# Designing an antibody Fv against a Chromobacteriaceae aminotransferase class I/classII domain-containing protein

Target sequence: MHHAQENETTPLFARTAERLTKEFLCGLSALQRMKSEIDRCERIASDIASHGLNVTPLYSSQTGLEIYVRDADDEQAHRAIVQAAQSAELSVLPQPGSASYLLLPSLATPGNPRAITVWRA

Starting Fv, each chain numbered sequentially: VH: QVQLQQPGAELVKPGASVKLSCKASGYISRHYDIHWVKQRPGRGLEWIGRIFPLLGWIKYNEKFKSKATLTVDKPSSTAYMQLSSLTSEDSAVYYCARASLAKGGALEYWGQGTTLTVSS VL: QAVVTQESALTTSPGETVTLTCRSSTGIKGGNNPINWVQEKPDHLFTGLIGGTSYRVPGVPARFSGSLIGDKAALTITGAQTEDEAIYFCALYRRSRFVFGGGTKLTVL

Modelled complex:
Amino acid sequence: MHHAQENETTPLFARTAERLTKEFLCGLSALQRMKSEIDRCERIASDIASHGLNVTPLYSSQTGLEIYVRDADDEQAHRAIVQAAQSAELSVLPQPGSASYLLLPSLATPGNPRAITVWRA
Amino acid sequence: QVQLQQPGAELVKPGASVKLSCKASGYISRHYDIHWVKQRPGRGLEWIGRIFPLLGWIKYNEKFKSKATLTVDKPSSTAYMQLSSLTSEDSAVYYCARASLAKGGALEYWGQGTTLTVSS
Amino acid sequence: QAVVTQESALTTSPGETVTLTCRSSTGIKGGNNPINWVQEKPDHLFTGLIGGTSYRVPGVPARFSGSLIGDKAALTITGAQTEDEAIYFCALYRRSRFVFGGGTKLTVL
Repeated sequence: MHHAQENETTPLFARTAERLTKEFLCGLSALQRMKSEIDRCERIASDIASHGLNVTPLYSSQTGLEIYVRDADDEQAHRAIVQAAQSAELSVLPQPGSASYLLLPSLATPGNPRAITVWRA
Repeated sequence: QVQLQQPGAELVKPGASVKLSCKASGYISRHYDIHWVKQRPGRGLEWIGRIFPLLGWIKYNEKFKSKATLTVDKPSSTAYMQLSSLTSEDSAVYYCARASLAKGGALEYWGQGTTLTVSS
Repeated sequence: QAVVTQESALTTSPGETVTLTCRSSTGIKGGNNPINWVQEKPDHLFTGLIGGTSYRVPGVPARFSGSLIGDKAALTITGAQTEDEAIYFCALYRRSRFVFGGGTKLTVL
């Protein structure tokens, strides 16, 4: 059976079920490969929250790693984010034209899927 | 292109409640807030509150905490503001506006407003 | 609570540069202190112009710009046009809250 061509005699329900099952298993594999980065993201979010801030970490395969920091003064949020990034040995990169930050491992580029986007506003 | 659709008018009796809607259409990013604003003639604009649909986080102006309740229905991309115990002071035009988190809370898109009349 | 103050009215002519100002009783300070500018035209037509003090909303003409001048936020219209006749509100955005100014009526003669 060829990857690019499904068997046309296979019933549509069965083909759809197989596709969804494959997508689900691939998603779990991807999640497992990201576990250490997800755990680090959560520790960073906890560190930021320890400054009395409203903080939630998120992960999805579509958006990557994110931290939301809301309802804070800009200077307070900035200091907390920078301190947490320093403690985690991550670089902080402001994004041009955006009120978000990238937290990057050393030598990583902004497109790195393990980068953490921090949203504040 | 994002558009925010609001009903043009609502007529209600004192003491009742009303639920005002704000339906977003077009491509919708997940990184936005919906704000609600009250306008009365000669009174300028008053900020009522904000809902962040992604996380369900709500912030109210203290003045409106007991008057307004903000909700969102994500499947229909519709935000709601319920106003309770209506009085003539609640007669106004009510707007929803969408703010971008990426642009520091910029109020980019506005609904056309709903004119609420509270009359016996 | 902050009080946001704007000129009540200004008059300009087509082709001239006009600057509207916005002042807050609690100051406009701290890193990114976002000021929004919003235009109201007849029939309750609100359009976002500027966010984050100087970010121009996509689709807004380049003649509109936002800045800080001293302790005030400013909306500058370079080369005003007759269709710019409107009411302009500034709004202070801090800790996820807005406080609106009273609005400036701009007349273009």

All structures and outcomes here come from computational prediction, with nothing measured in an assay.

## Round 1: heavy-chain p.Phe52Tyr, light-chain p.Arg95Thr

Heavy-chain Phe52 rests against target Tyr68, while light-chain Arg95 lies along target Asp71, Ala72 and Asp73, forming a salt bridge with the last. Together, the mutations are predicted to make the Fv bind worse.

Tyr52 keeps the Tyr68 contact and adds target Ala121, but Thr95 only grazes the target. Shortening residue 95 may be the cost, though the two effects cannot be separated. The starting design remains the current lead.

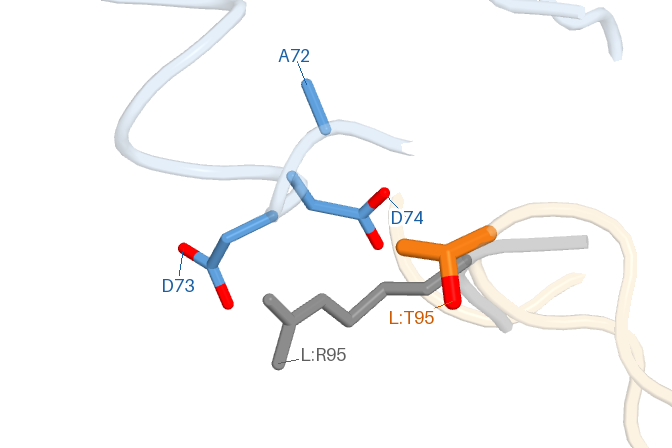
Light-chain p.Arg95Thr near target Ala72, Asp73 and Asp74, with the old binder laid onto the new pose (old side chain gray, new orange, target residues blue). Only one of the repeated predictions is pictured each time, with dashes for its possible hydrogen bonds; some don't hold up in repeat predictions, and the text doesn't count them.

## Round 2: light-chain p.Asn33Leu

Asn33 just brushes target Asp74. The variant's predicted affinity is similar to the current lead's.

Leu33 brushes target Gly97 instead. Neither side chain engages much, which probably explains the indifference, and Asn33 stays.

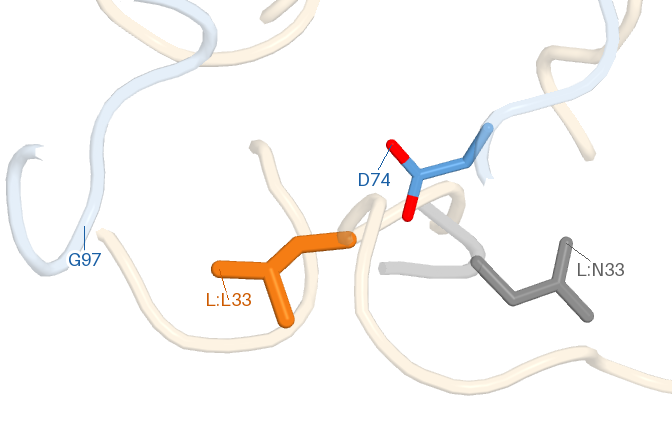
Light-chain p.Asn33Leu with target Asp74 and Gly97.

## Round 3: heavy-chain p.Arg50Tyr, light-chain p.Pro34His

Heavy-chain Arg50 forms a salt bridge with target Asp71 but sits near the like charge of target Arg70. Light-chain Pro34 skims target Asp74. After both mutations, the Fv is expected to hold on more tightly.

Tyr50 leans on Arg70 and hydrogen-bonds to Asp71. His34 hydrogen-bonds to Asp74, which proline, lacking a donor, cannot do. Neighboring light-chain Asn32 also gains target contacts. Either mutation could be responsible, and both enter the current lead.

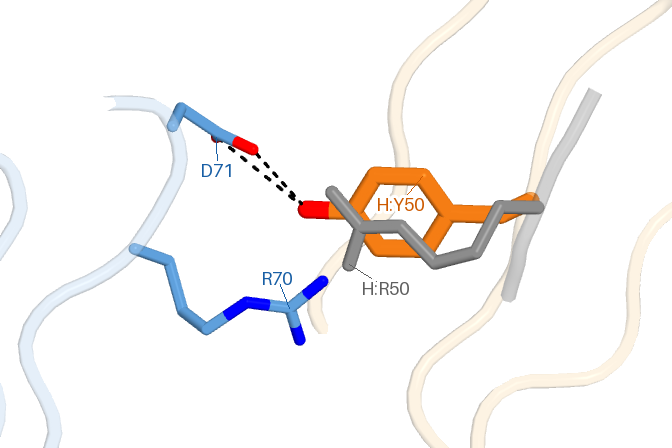
Heavy-chain p.Arg50Tyr with target Arg70 and Asp71.

## Round 4: heavy-chain p.Phe52Ala, light-chain p.Gly31Leu

Heavy-chain Phe52 contacts target Tyr68, and light-chain Gly31 grazes target Asp74. The pair makes predicted binding far worse and is dropped.

Ala52 leaves Tyr68, as does heavy-chain Leu54, while Leu31 finds no lasting partner. Removing the ring plausibly hollows out a hydrophobic cluster, although replacing a flexible glycine could also hurt.

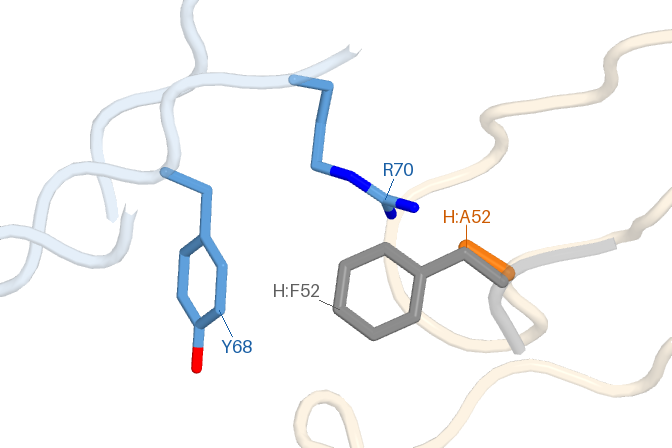
Heavy-chain p.Phe52Ala with target Tyr68 and Arg70.

## Round 5: heavy-chain p.Phe52Ile and p.Trp57Gln

Phe52 sits against target Tyr68, and Trp57 covers target Asn54, Val55, Thr56 and Arg70. Modelled affinity is far lower than the current lead's, so neither mutation is kept.

Ile52 contacts Arg70 instead of Tyr68, and Gln57 hydrogen-bonds to Asn54 and Thr56. These bonds apparently cannot replace the surface that two aromatic side chains bury, though each mutation's share is unknown.

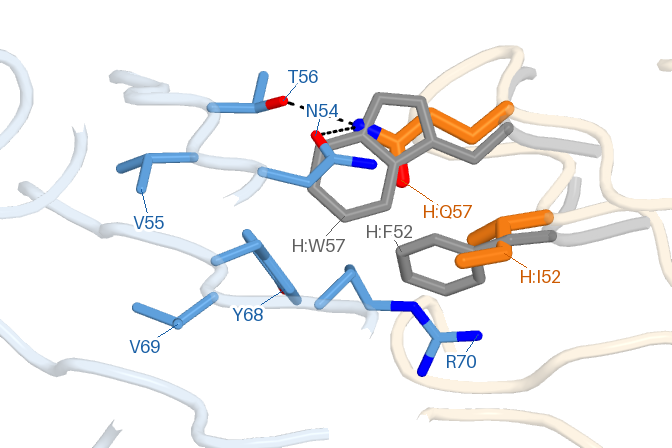
Heavy-chain p.Trp57Gln and p.Phe52Ile with target Asn54, Val55, Thr56, Tyr68, Val69 and Arg70.

## Round 6: heavy-chain p.Ile58Thr

Ile58 has no persistent contact with the target. After the mutation, the Fv is predicted to hold on about as tightly as before.

Thr58 makes none either, so its added polarity probably has nothing to act on here. The current lead is unchanged.

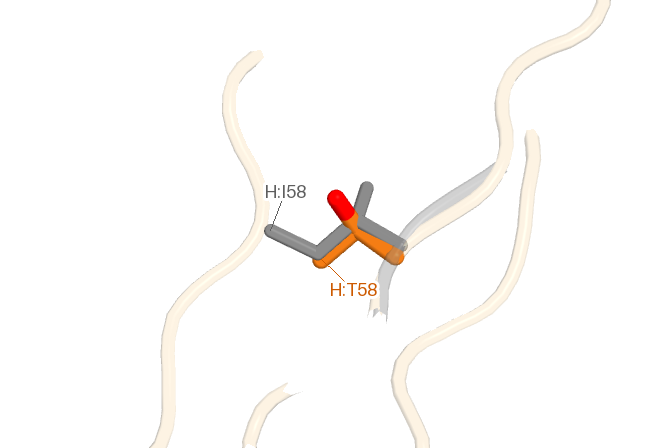
Heavy-chain p.Ile58Thr, with no target residue close enough to draw.

## Round 7: heavy-chain p.Arg30Asn, light-chain p.Tyr93Phe

Heavy-chain Arg30 touches target Thr63 and forms a salt bridge with target Glu66. Light-chain Tyr93 lightly brushes target Arg70 and Ala121. These mutations worsen computed binding and are set aside.

Neither new residue keeps a stable contact. Asparagine lacks arginine's reach and charge, making the lost salt bridge the likelier cause.

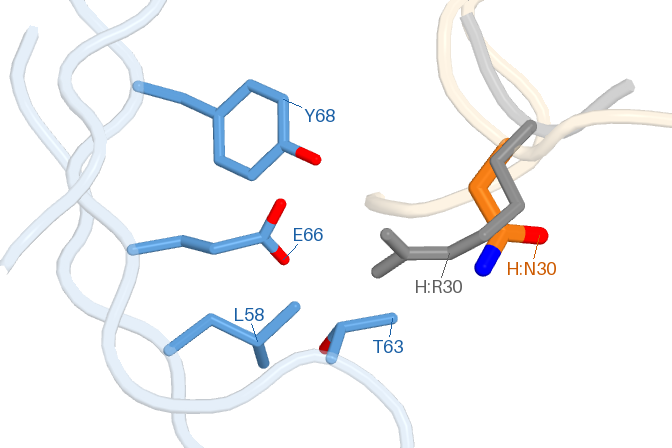
Heavy-chain p.Arg30Asn with target Leu58, Thr63, Glu66 and Tyr68.

## Round 8: light-chain p.Asn32Arg

Asn32 contacts target Asp73 and Glu75 and hydrogen-bonds to the backbone of target Asp74 and Glu75. Predicted affinity is comparable to the current lead's, and Asn32 stays.

Despite the acidic surroundings, Arg32 merely grazes Asp73. Light-chain Gly31 takes over the hydrogen bonding through its own backbone, which may compensate.

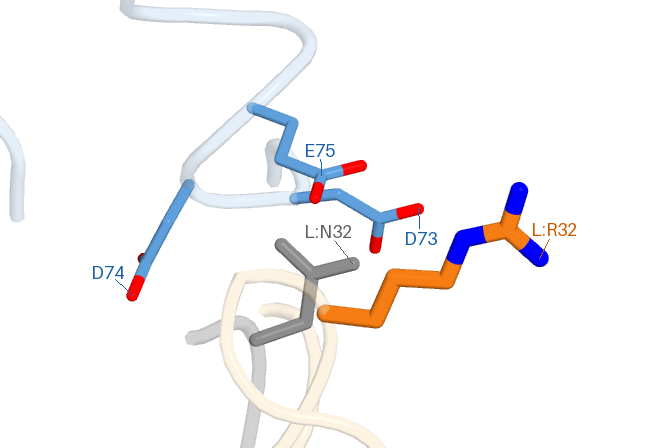
Light-chain p.Asn32Arg with target Asp73, Asp74 and Glu75.

## Round 9: heavy-chain p.Lys103Asn

Lys103 hydrogen-bonds to the backbone of target Gly97. With asparagine there, the modelled grip is about the same.

Asn103 loses that bond, suggesting it is worth little, as is common for flexible lysines competing with water. The mutation is not carried forward.

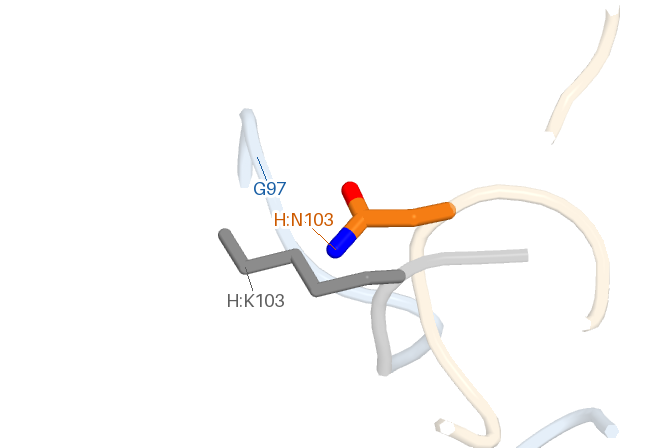
Heavy-chain p.Lys103Asn with target Gly97.

## Round 10: light-chain p.Arg95Ser

Arg95 spans target Asp71, Ala72 and Asp73, pairing with the charge of Asp73. This mutation is predicted to weaken binding, so Arg95 stays.

Ser95 reaches only Asp71, and light-chain Asn32 loses contacts too. As with threonine in round 1, a small polar residue seems to leave this loop poorly covered. Size and charge change together, so either might matter.

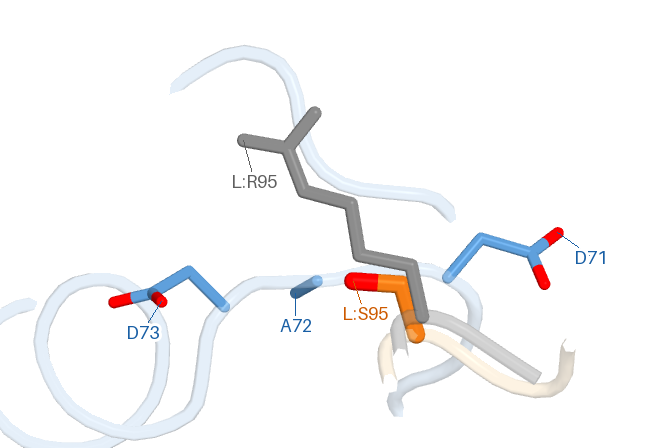
Light-chain p.Arg95Ser with target Asp71, Ala72 and Asp73.

## Round 11: light-chain p.Tyr93Ser

Tyr93 makes only glancing contact with target Arg70 and Ala121. The variant's computed affinity is similar, and the current lead stands.

Ser93 no longer reaches the target. That the whole ring appears dispensable points further toward heavy-chain Arg30 as the source of the loss in round 7.

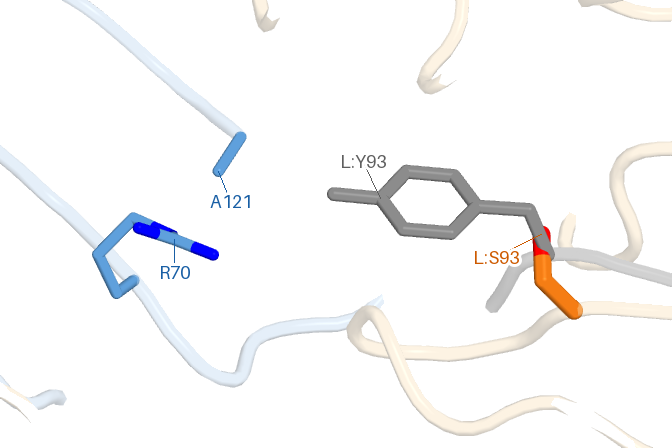
Light-chain p.Tyr93Ser with target Arg70 and Ala121.

## Round 12: heavy-chain p.Arg30His and p.His31Trp

Arg30 engages target Thr63 and Glu66. His31 hydrogen-bonds to target Tyr68 and nestles against it and target Trp119. After both mutations, the Fv is expected to hold on more loosely, and neither is retained.

Trp31 spreads across target Tyr68, Arg70, Trp119, Arg120 and Ala121, but His30 only skims Tyr68. The broader coverage may fail to offset the lost salt bridge, or tryptophan may itself fit poorly.

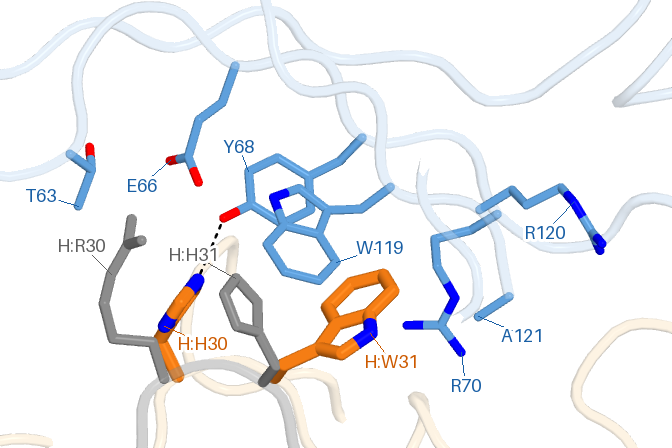
Heavy-chain p.His31Trp and p.Arg30His with target Thr63, Glu66, Tyr68, Arg70, Trp119, Arg120 and Ala121.

## Round 13: heavy-chain p.Gly105Phe

Gly105, in CDR-H3, makes no lasting target contact. The mutation improves predicted binding and joins the current lead.

Phe105 settles against target Ala99, probably burying nonpolar surface that glycine cannot reach. The interface also shifts: heavy-chain His31 gains hydrogen bonds to target Glu66 and Trp119, while heavy-chain Tyr50 leaves target Arg70. The gain belongs to this mutation, but some of it may be indirect.

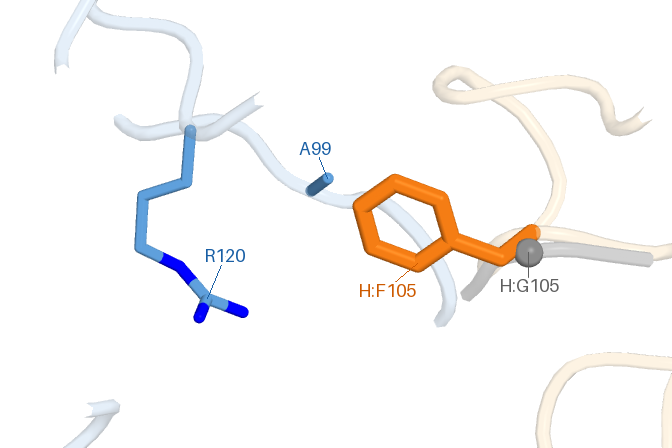
Heavy-chain p.Gly105Phe with target Ala99 and Arg120, the old binder laid onto the new pose.

## Round 14: heavy-chain p.Tyr50Arg and p.Ile58Thr

Tyr50 now only grazes target Ala121, and Ile58 hydrogen-bonds through its backbone to target Arg70. Modelled affinity is higher, and this variant becomes the current lead.

Arg50 restores the salt bridge to target Asp71, despite the nearby positive charge of Arg70, and Thr58 keeps the backbone bond. Since p.Ile58Thr was neutral earlier, arginine is the likelier contributor, but the surroundings have changed and neither is tested alone here.

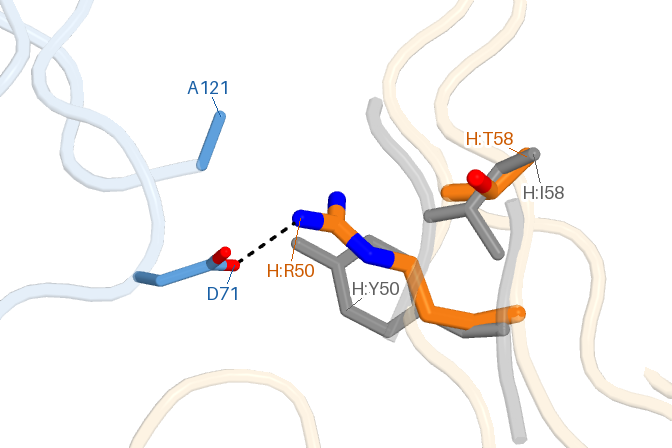
Heavy-chain p.Tyr50Arg and p.Ile58Thr with target Asp71 and Ala121.

## Round 15: heavy-chain p.Arg30Lys

Arg30 touches and hydrogen-bonds to target Thr63 and forms a salt bridge with target Glu66. With lysine, the predicted hold is looser, so Arg30 stays.

Lys30 makes the same contacts, which therefore do not explain the result. Elsewhere, heavy-chain Leu55, Thr58 and Lys59 lose interactions, hinting that arginine's geometry helps seat the Fv.

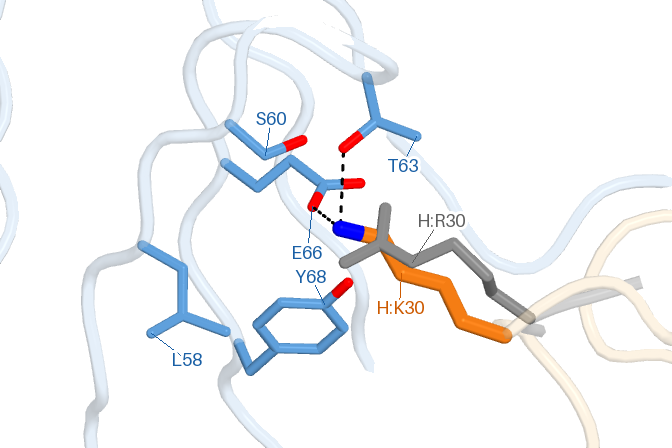
Heavy-chain p.Arg30Lys with target Leu58, Ser60, Thr63, Glu66 and Tyr68.

## Round 16: heavy-chain p.Arg50Tyr and p.Leu101Val

Arg50 pairs with target Asp71. Leu101 lies against target Trp119 and Ala121 and shares a backbone hydrogen bond with target Ala99. The combination makes computed binding far worse and is discarded.

Tyr50 trades Asp71 for target Arg70, and Val101 retains only Ala121. Earlier leads accommodated Tyr50, so the shorter, β-branched valine may account for much of the drop, although it is not isolated.

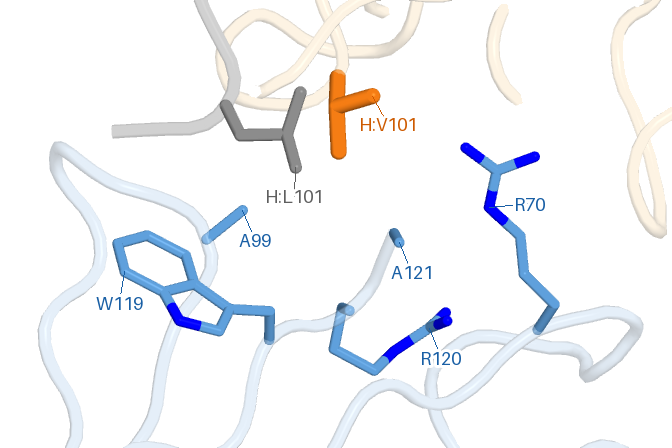
Heavy-chain p.Leu101Val with target Arg70, Ala99, Trp119, Arg120 and Ala121.

## Round 17: heavy-chain p.Asp33Glu, light-chain p.Arg95Ile

Heavy-chain Asp33 now has no stable target partner, while light-chain Arg95 touches target Asp73 and forms a salt bridge with it. Predicted affinity is similar, and the current lead stands.

Glu33 grazes target Ala121. Ile95 gives up the charge but covers target Asp71, Ala72 and Asp73. Compared with serine and threonine, this suggests that coverage can substitute for the salt bridge, unless Glu33 is masking a loss.

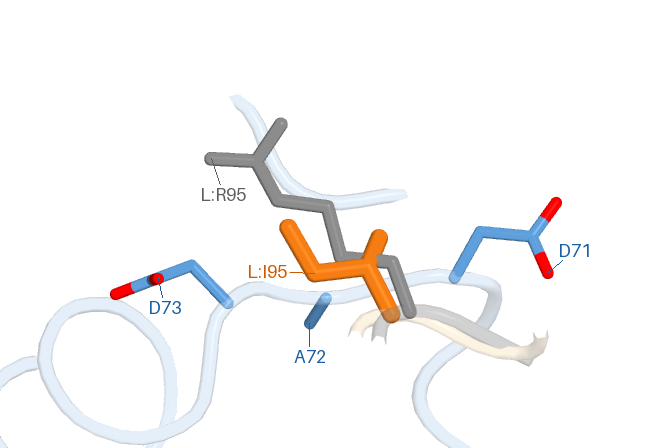
Light-chain p.Arg95Ile with target Asp71, Ala72 and Asp73.

## The final design

The best design overall comes from round 14. It carries heavy-chain p.Ile58Thr and p.Gly105Phe and light-chain p.Pro34His, with heavy-chain Arg50 restored. It is predicted to bind far better than the starting Fv, with a confidently modelled interface.

Final sequence: VH: QVQLQQPGAELVKPGASVKLSCKASGYISRHYDIHWVKQRPGRGLEWIGRIFPLLGWTKYNEKFKSKATLTVDKPSSTAYMQLSSLTSEDSAVYYCARASLAKGFALEYWGQGTTLTVSS VL: QAVVTQESALTTSPGETVTLTCRSSTGIKGGNNHINWVQEKPDHLFTGLIGGTSYRVPGVPARFSGSLIGDKAALTITGAQTEDEAIYFCALYRRSRFVFGGGTKLTVL

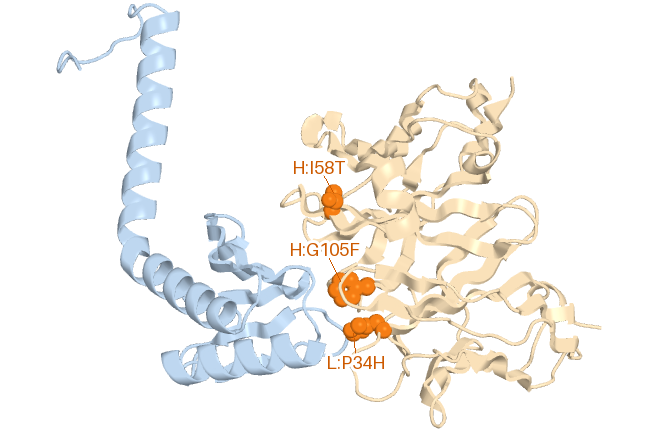
The final complex, target pale blue and binder pale orange, with side chains that differ from the start as orange spheres.

## What this target wants from a binder

The predictions favor broad hydrophobic coverage of the target's strands around Tyr68, Trp119 and Ala121. Heavy-chain Phe52, Trp57 and Leu101 appear central, although each was changed only alongside another residue. The clearest single gain is a ring at heavy-chain 105, against target Ala99.

Around that core, they favor partners for the target's acidic residues: arginine at heavy-chain 30 for Glu66, probably arginine at heavy-chain 50 for Asp71 once Phe105 is present, and plausibly histidine at light-chain 34 for Asp74. Light-chain 95 seems to need enough bulk to lie against Asp73, whether from arginine or isoleucine.

Light-chain 32, 33 and 93 and heavy-chain 103 tolerate the single substitutions tried, without predicted benefit. The predictions argue against shrinking the hydrophobic core residues, placing small polar residues at light-chain 95, and replacing heavy-chain Arg30, even with lysine.